# Reading side chains: a minibinder for a CRM domain

An isoleucine at the end of a β-strand formed the greasy landmark of a largely polar site, lined with histidines and basic side chains. It belonged to the target, a CRM domain-containing protein from a Gammaproteobacteria bacterium, and an 80-residue helical minibinder lay against it. Every structure and binding outcome here is a prediction, with no measured affinity behind it.

Target sequence: MHLSNADKKRFRTIGHKLNPVVIIAQKGLTENIRKEIERALTKQEVIKIKLITCSREDKKAMTEFICGKFGAQCIQSIGHMILLYRSSQKAEPRSS

Starting binder: SEKREIADMIDRFLDLKDQDDEAYDEEIARIIREIVRRLFPDEEFVRKIENMDNLDDILYVLEDNGALSIIMDFLAEVLQ

Predicted complex (target, then binder):
């Protein structure tokens, strides 16, 4: 399923009620945080993450890094929060 | 209608924020102050937002105290 602008708006409406699944701060994407994000994306197509960064540029860089790492898309970035989307429909996975 | 006007302002705020361009920060802040003025009767809260000039700080306050969620609920109800 392709993520249209209408789908983004729908997911944003769902996402604003979410609590962040993790808070990422100065230590960045630690192994424990990575496990929690993967667990959350396995259960939910949309999750919220709180990023405590020093600048908008740092937030953008961290967001791009996380999205690449988990195969997710950022569908909203407001304040210290981001909403990530990952389809439950599997693409060509690395193995299984 | 007043509800539709407010919903249109919220849509515009989200669309401009989605452009990810600091050139829109001043316009977004103006829109947010107007949304807050129309939706929130608490003059002390409204004045707090109006006295802030950094968009990122404004958005952090709205998110942290639940005001952003109220704004999004309002939009969702109008679109029903």
């Amino acid at each position: 399923m392709h993520l249209s602008n209408a789908d983004k708006k729908r997911f944003r409406t769902i996402g604003h009620k979410l609590n962040p699944v993790v808070i990422i701060a100065q230590k960045g994407l630690t192994e424990n945080i990575r496990k929690e994000i993967e667990r959350a994306l396995t259960k939910q197509e949309v999750i919220k993450i709180k990023l405590i960064t020093c600048s908008r540029e740092d937030k953008k860089a961290m967001t791009e890094f996380i999205c690449g790492k988990f195969g997710a898309q950022c569908i909203q970035s407001i304040g210290h929060m981001i909403l990530l989307y990952r389809s439950s429909q599997k693409a060509e996975p690395r193995s299984s | 209608s007043e509800k539709r006007e407010i919903a249109d302002m919220i849509d515009r705020f989200l669309d401009l924020k989605d452009q990810d361009d600091e050139a829109y920060d001043e316009e977004i802040a103006r829109i947010i102050r107007e949304i807050v003025r129309r939706l929130f009767p608490d003059e002390e809260f409204v004045r707090k937002i109006e006295n802030m000039d950094n968009l990122d700080d404004i958005l952090y306050v709205l998110e942290d105290n639940g005001a952003l969620s109220i704004i999004m609920d309002f939009l969702a109800e109008v679109l029903q």

In the starting model, binder F13, L59 and L68 gathered around that isoleucine, target I78. The binder's helix 4 met the adjoining G79–H80 loop, and helix 5 lay against target H16. Binder aspartates paired with target K9, R12, R56 and K60. Each design was built on and compared with the reference, meaning the best binder up to that point. All replacements were in the binder.

## A76Y

A76Y was predicted to be advantageous, and this design became the reference. The alanine on helix 5 had only grazed target T13, whereas tyrosine packed against both T13 and H16. Its broad ring probably covered a stretch of target helix that a methyl group could not reach.

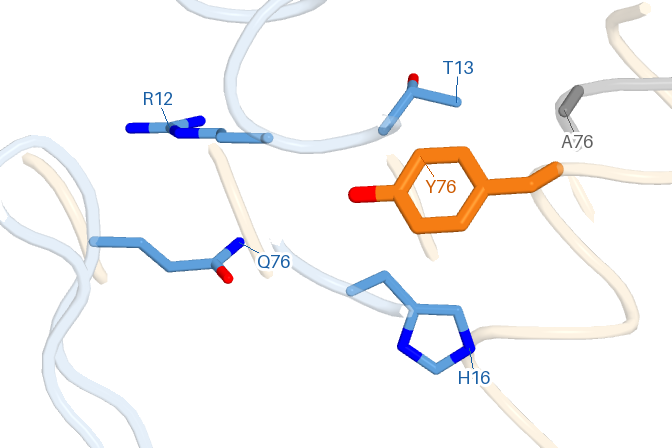
A76Y beside target R12, T13, H16 and Q76, with the old side chain gray, the new one orange and target residues blue. In every panel, a dashed line is a polar contact in that particular model; the text follows the consensus of the predictions, so the two can differ.

## D25P/D56V

With D25P/D56V, the model rated binding far less likely. Both aspartates, on helices 2 and 4, had formed salt bridges with target R56, and without them no reliable pose emerged. Losing the charge partners of this arginine was a plausible cause, although proline could also have disturbed its helix.

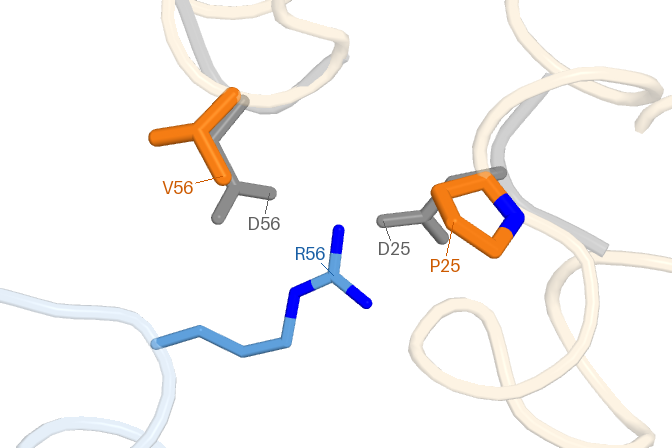
D25P/D56V near target R56, with the variant laid onto the earlier design's pose.

## D18Q/D73N

D18Q/D73N was predicted to be damaging. On helix 1, binder D18's salt bridge with target R12 became a hydrogen bond from glutamine. On helix 5, asparagine kept the hydrogen bond to target H16 but lost the salt bridge with target K17. Neutral amides thus preserved polar contact while giving up charge attraction, though this design could not show which loss mattered.

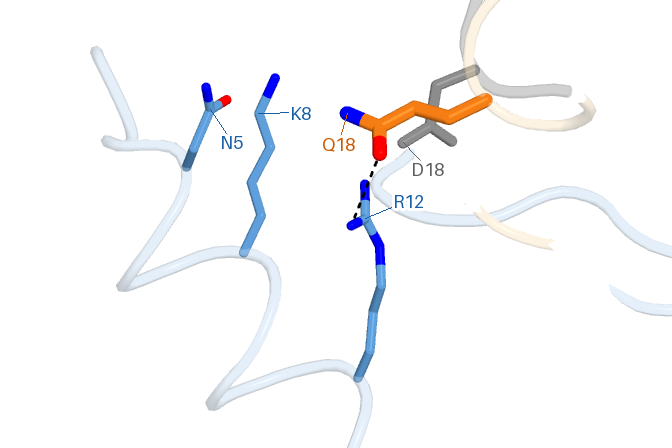
D18Q with target N5, K8 and R12.

## S69D/Y76A

The S69D/Y76A design was less likely to bind, by the model. Position 69 on helix 5 only brushed target H16, whether serine or aspartate. Alanine at 76 still met target T13 but no longer packed on H16. Since the tyrosine had helped on its own, its removal was the likelier explanation.

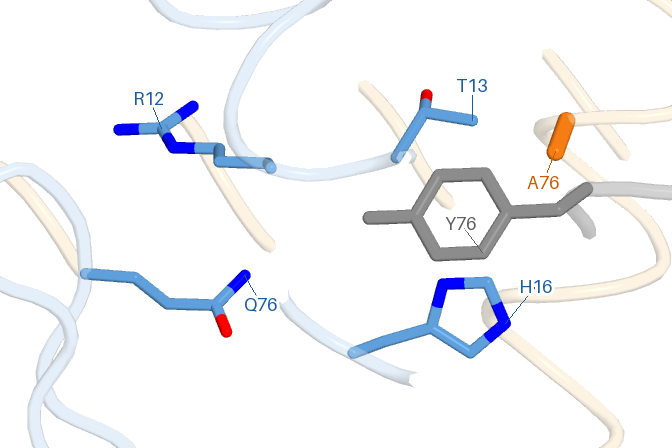
Y76A facing target R12, T13, H16 and Q76.

## L14A/Y76S

L14A/Y76S was predicted to be severely damaging, and the binder could not be placed with confidence. Serine lacked the ring that had covered target T13 and H16. Binder L14 on helix 1 had made only faint contact with target Q76 and I78, but it may have supported the binder's own fold. Either truncation could have contributed.

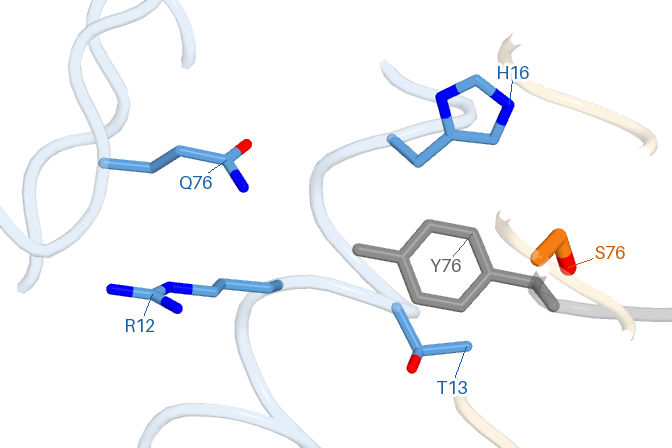
L14A/Y76S laid onto the earlier design's pose, showing position 76 by target R12, T13, H16 and Q76.

## D20Y/L55W

By the model, D20Y/L55W was much less likely to bind. Tyrosine in the loop after helix 1 packed against target K60 in place of a salt bridge, and tryptophan on helix 4 packed against target R56, which leucine had scarcely reached. Elsewhere, binder K17 gained contacts with target S77 and I78, but binder D18 lost target R12 and binder L59 lost I78. The bulky rings seemed to shift the interface, and the new packing apparently did not repay the lost charge pairs.

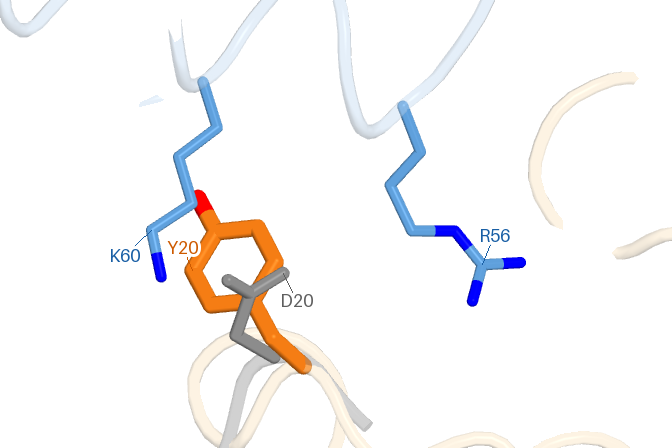
D20Y with target R56 and K60, the old binder laid onto the new pose.

## F13Y/D18L

A large predicted penalty came with F13Y/D18L. Tyrosine on helix 1 still packed on target I78, as phenylalanine had. Leucine at 18 abandoned target R12 for target C74, I75 and Q76, while binder D15 took over the salt bridge. Binder L14 moved against I78, but L59 left it, and binder Y60 lost the target's G79–H80 loop. This rearrangement suggested that D18 had helped to set the pose, though the added hydroxyl at 13 might also have interfered.

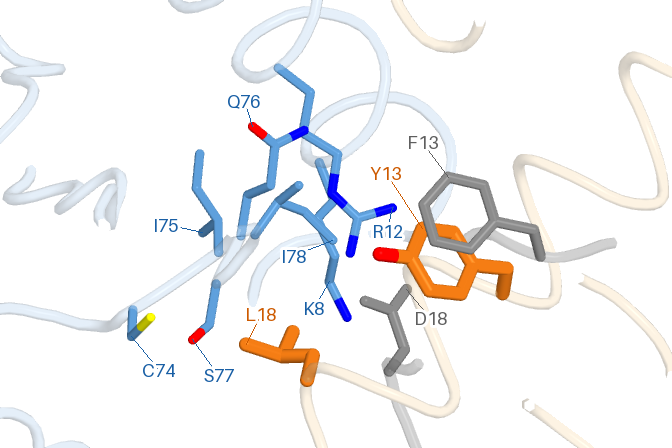
F13Y/D18L among target K8, R12 and the stretch from C74 to I78.

## Y76L/Q80M

Y76L/Q80M lowered the modelled likelihood of binding. Leucine still packed on target T13 and H16, while methionine at the binder's C-terminus lost glutamine's light touch on T13. Binder E22 gained packing on target R56, and binder E63 lost it on target G79. A flat ring may have suited the histidine better than a branched chain did, but the two replacements were not separated.

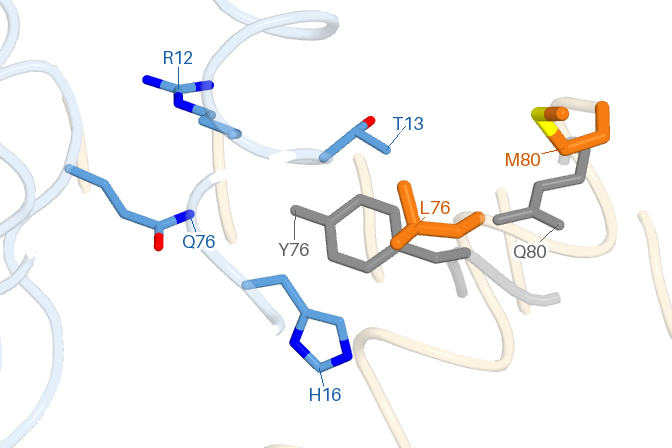
Y76L/Q80M near target R12, T13, H16 and Q76.

## Y60D

On its own, Y60D was predicted to be highly damaging. The tyrosine on helix 4 had rested on target G79 and H80, and aspartate kept only a marginal contact with H80. Glycine leaves its backbone open to an approaching ring, a surface that a short, charged side chain would cover poorly. Even against a basic target, extra negative charge was no substitute for this packing.

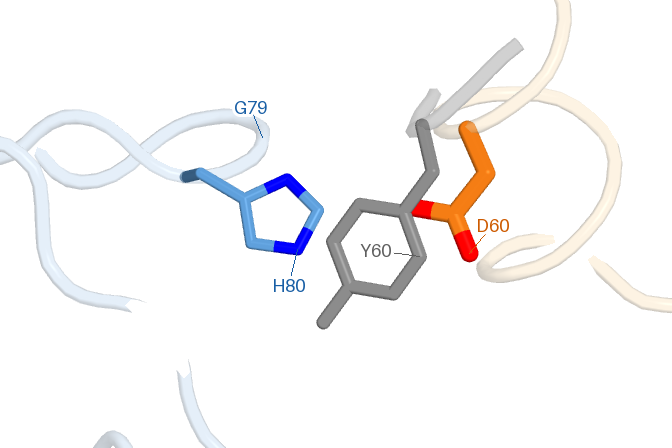
Y60D at target G79 and H80.

## K17E/Y76A

The model judged K17E/Y76A far less likely to bind. Binder K17 on helix 1 had sat close to the like charge of target R56, yet glutamate formed no salt bridge there and merely skimmed target S77 and I78. Alanine at 76 held no steady contact. The loss exceeded that of S69D/Y76A, hinting that glutamate added a cost, perhaps by crowding the binder's own acidic residues.

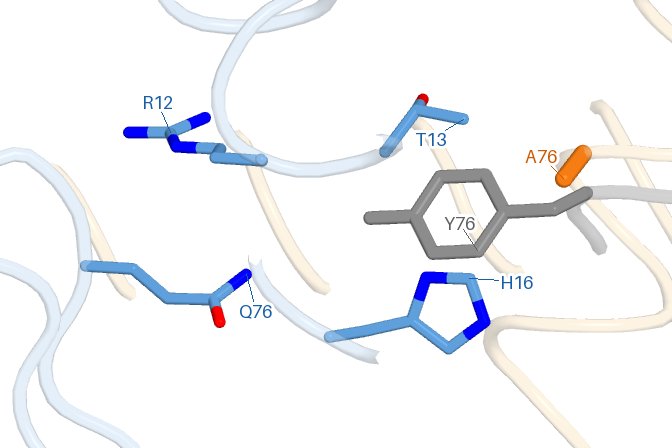
Position 76 of K17E/Y76A, with target R12, T13, H16 and Q76.

## L59I/D73S

L59I/D73S was more likely to bind, by the model, and replaced the reference. Isoleucine on helix 4 only grazed target I78 and G79, where leucine had packed on I78. Serine kept the hydrogen bond to target H16 without the salt bridge to target K17, and binder Y76 gained packing on target R12. The smaller serine may have let helix 5 settle, although neither replacement could be credited alone. That salt bridge now looked dispensable, pointing to D18Q as the likelier liability in D18Q/D73N.

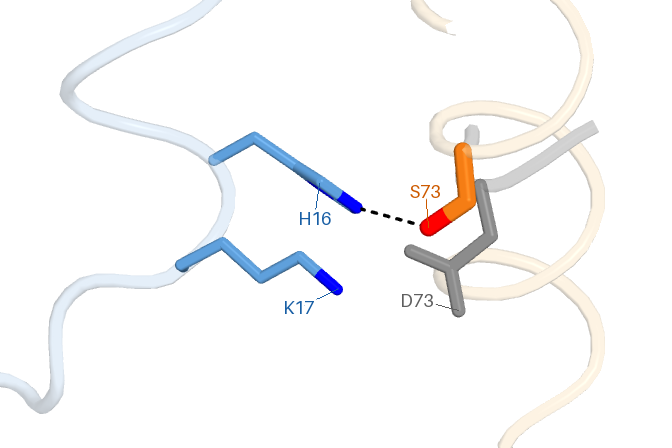
D73S beside target H16 and K17.

## E22P

E22P was predicted to be tolerated, with no real gain, so the reference stayed. Glutamate and proline on helix 2 both made only glancing contact with target R56. This acid had formed no salt bridge, and its place near the start of the helix probably made proline easy to accommodate.

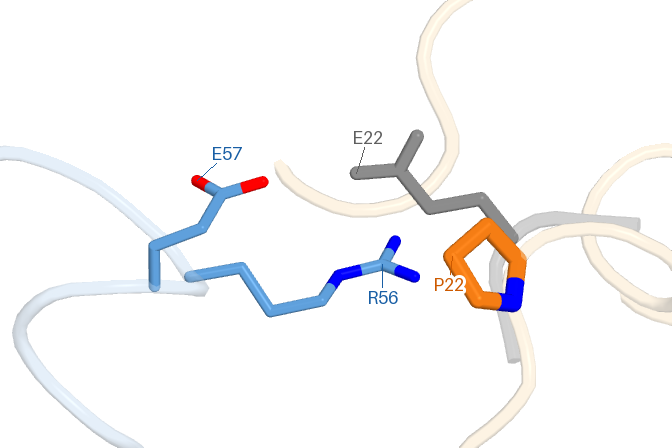
E22P near target R56 and E57.

## S69R

S69R left the modelled likelihood of binding essentially unchanged and was not kept. Arginine brushed target H16 and K17, where serine had brushed H16 alone, and binder S73 gained a backbone hydrogen bond to H16. The long side chain probably stayed largely in solvent.

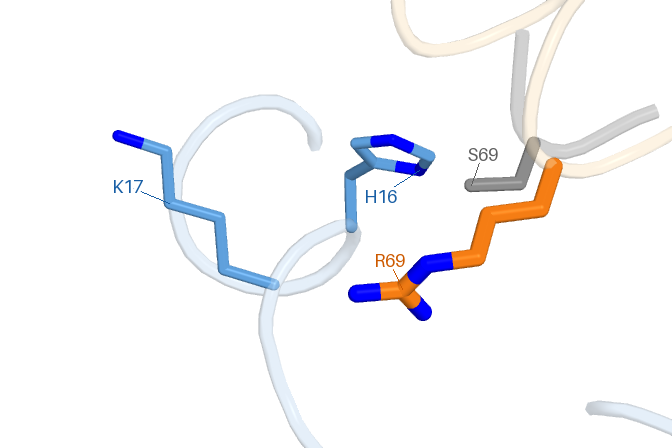
S69R alongside target H16 and K17.

## E22Q/L68F

The prediction for E22Q/L68F was a damaging one. Glutamine packed on target R56 and phenylalanine on helix 5 packed on target I78, both firming up slight contacts, and binder I59 also closed on I78. However, binder D11 lost its salt bridge with target K9, and binder Y76 lost target R12. Since position 22 had accepted proline, the larger ring at 68 was the more natural suspect, possibly wedging the surfaces apart elsewhere.

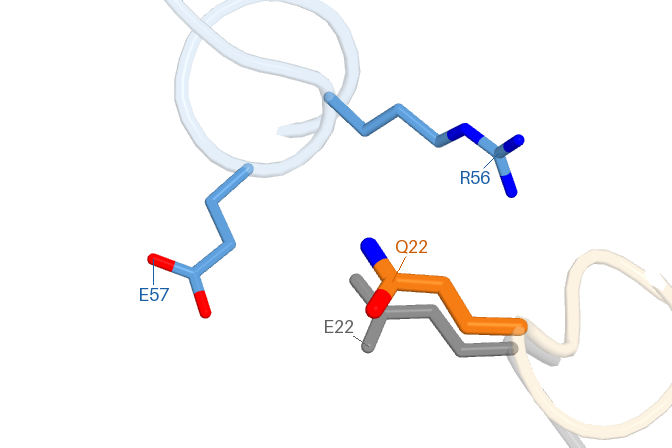
E22Q next to target R56 and E57.

## K17N/S69H

K17N/S69H was predicted to be advantageous and became the reference. Asparagine removed the positive charge near target R56 and hydrogen-bonded to the backbone of target S77, a bond the lysine had made only in some models. Histidine packed against target H16, which serine, aspartate and arginine had hardly touched. Both changes made chemical sense, but their contributions could not be told apart.

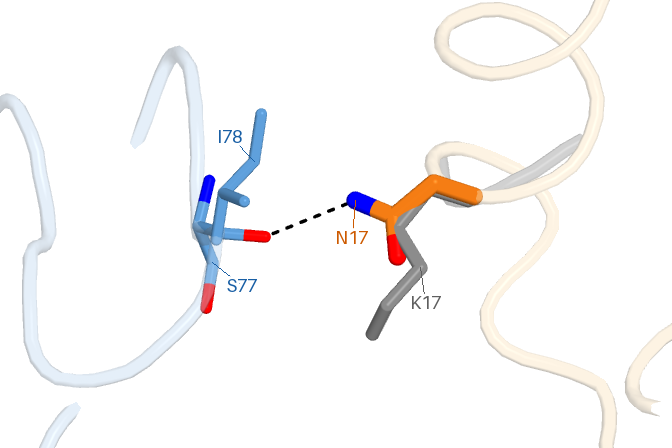
K17N against target S77 and I78.

## I59L/E63Y

I59L/E63Y made binding less likely, by the model. The restored leucine touched target I78 and G79 as lightly as isoleucine had. On helix 4, binder E63 had packed on target G79 and H80 and hydrogen-bonded to both the backbone and side chain of H80. Tyrosine gave up those bonds to pack on target K50, H80 and M81. The lost hydrogen bonds offered the simplest explanation, though the reversion at 59 may have contributed.

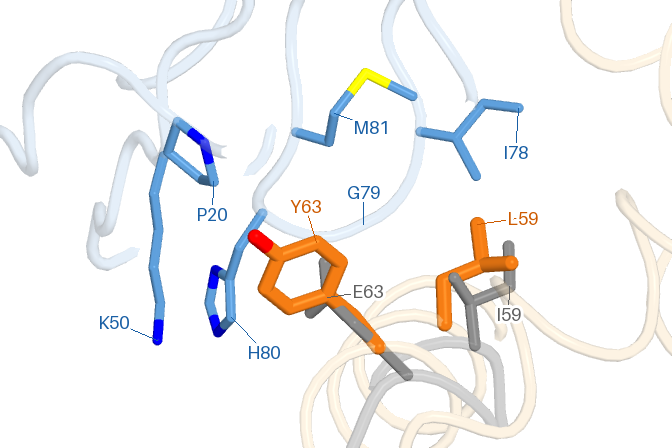
I59L/E63Y with target P20, K50 and the stretch from I78 to M81.

## The best design

The best design carried K17N/L59I/S69H/D73S/A76Y. By the model, it was far more likely to bind than the starting binder, and its interface was predicted with confidence.

Final binder: SEKREIADMIDRFLDLNDQDDEAYDEEIARIIREIVRRLFPDEEFVRKIENMDNLDDIIYVLEDNGALHIIMSFLYEVLQ

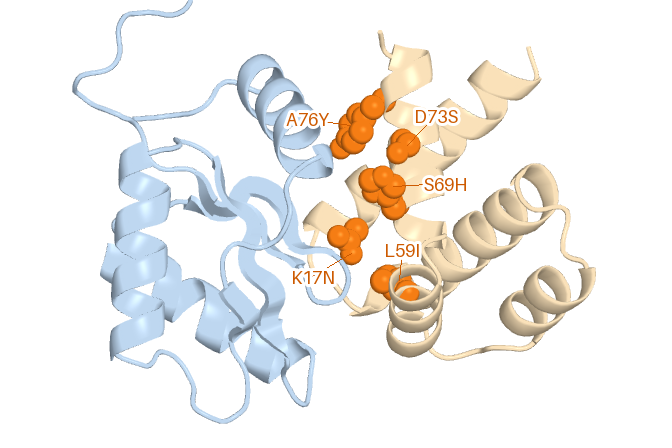
The whole complex, with the target pale blue, the binder pale orange and side chains that differ from the start as orange spheres.

## What this target wanted from a binder

The predictions favored aromatic rings at two binder positions: Y76 across target R12, T13 and H16, and Y60 on the target's G79–H80 loop. These had the firmest support, because each was tested by a single replacement.

Around them, the models favored binder H69 and M72 packing on target H16, a small hydrogen-bonding S73 beside it, and moderately sized aliphatic side chains at 59 and 68 near target I78. They preferred a neutral amide at binder 17 for the target S77 backbone and glutamate at binder 63 for target H80. Aspartates supplied the charge pairing, with binder D18 facing target R12, D20 facing K60, and D25 and D56 facing R56. These preferences were less certain, resting on paired replacements or on contacts alone.

The predictions argued against shrinking either tyrosine, removing those paired acids, or adding rings at binder 20, 55, 63 or 68 simply to gain contact. Peripheral position 22 allowed more freedom. New packing tended to be favored when the existing pose and its key polar contacts survived.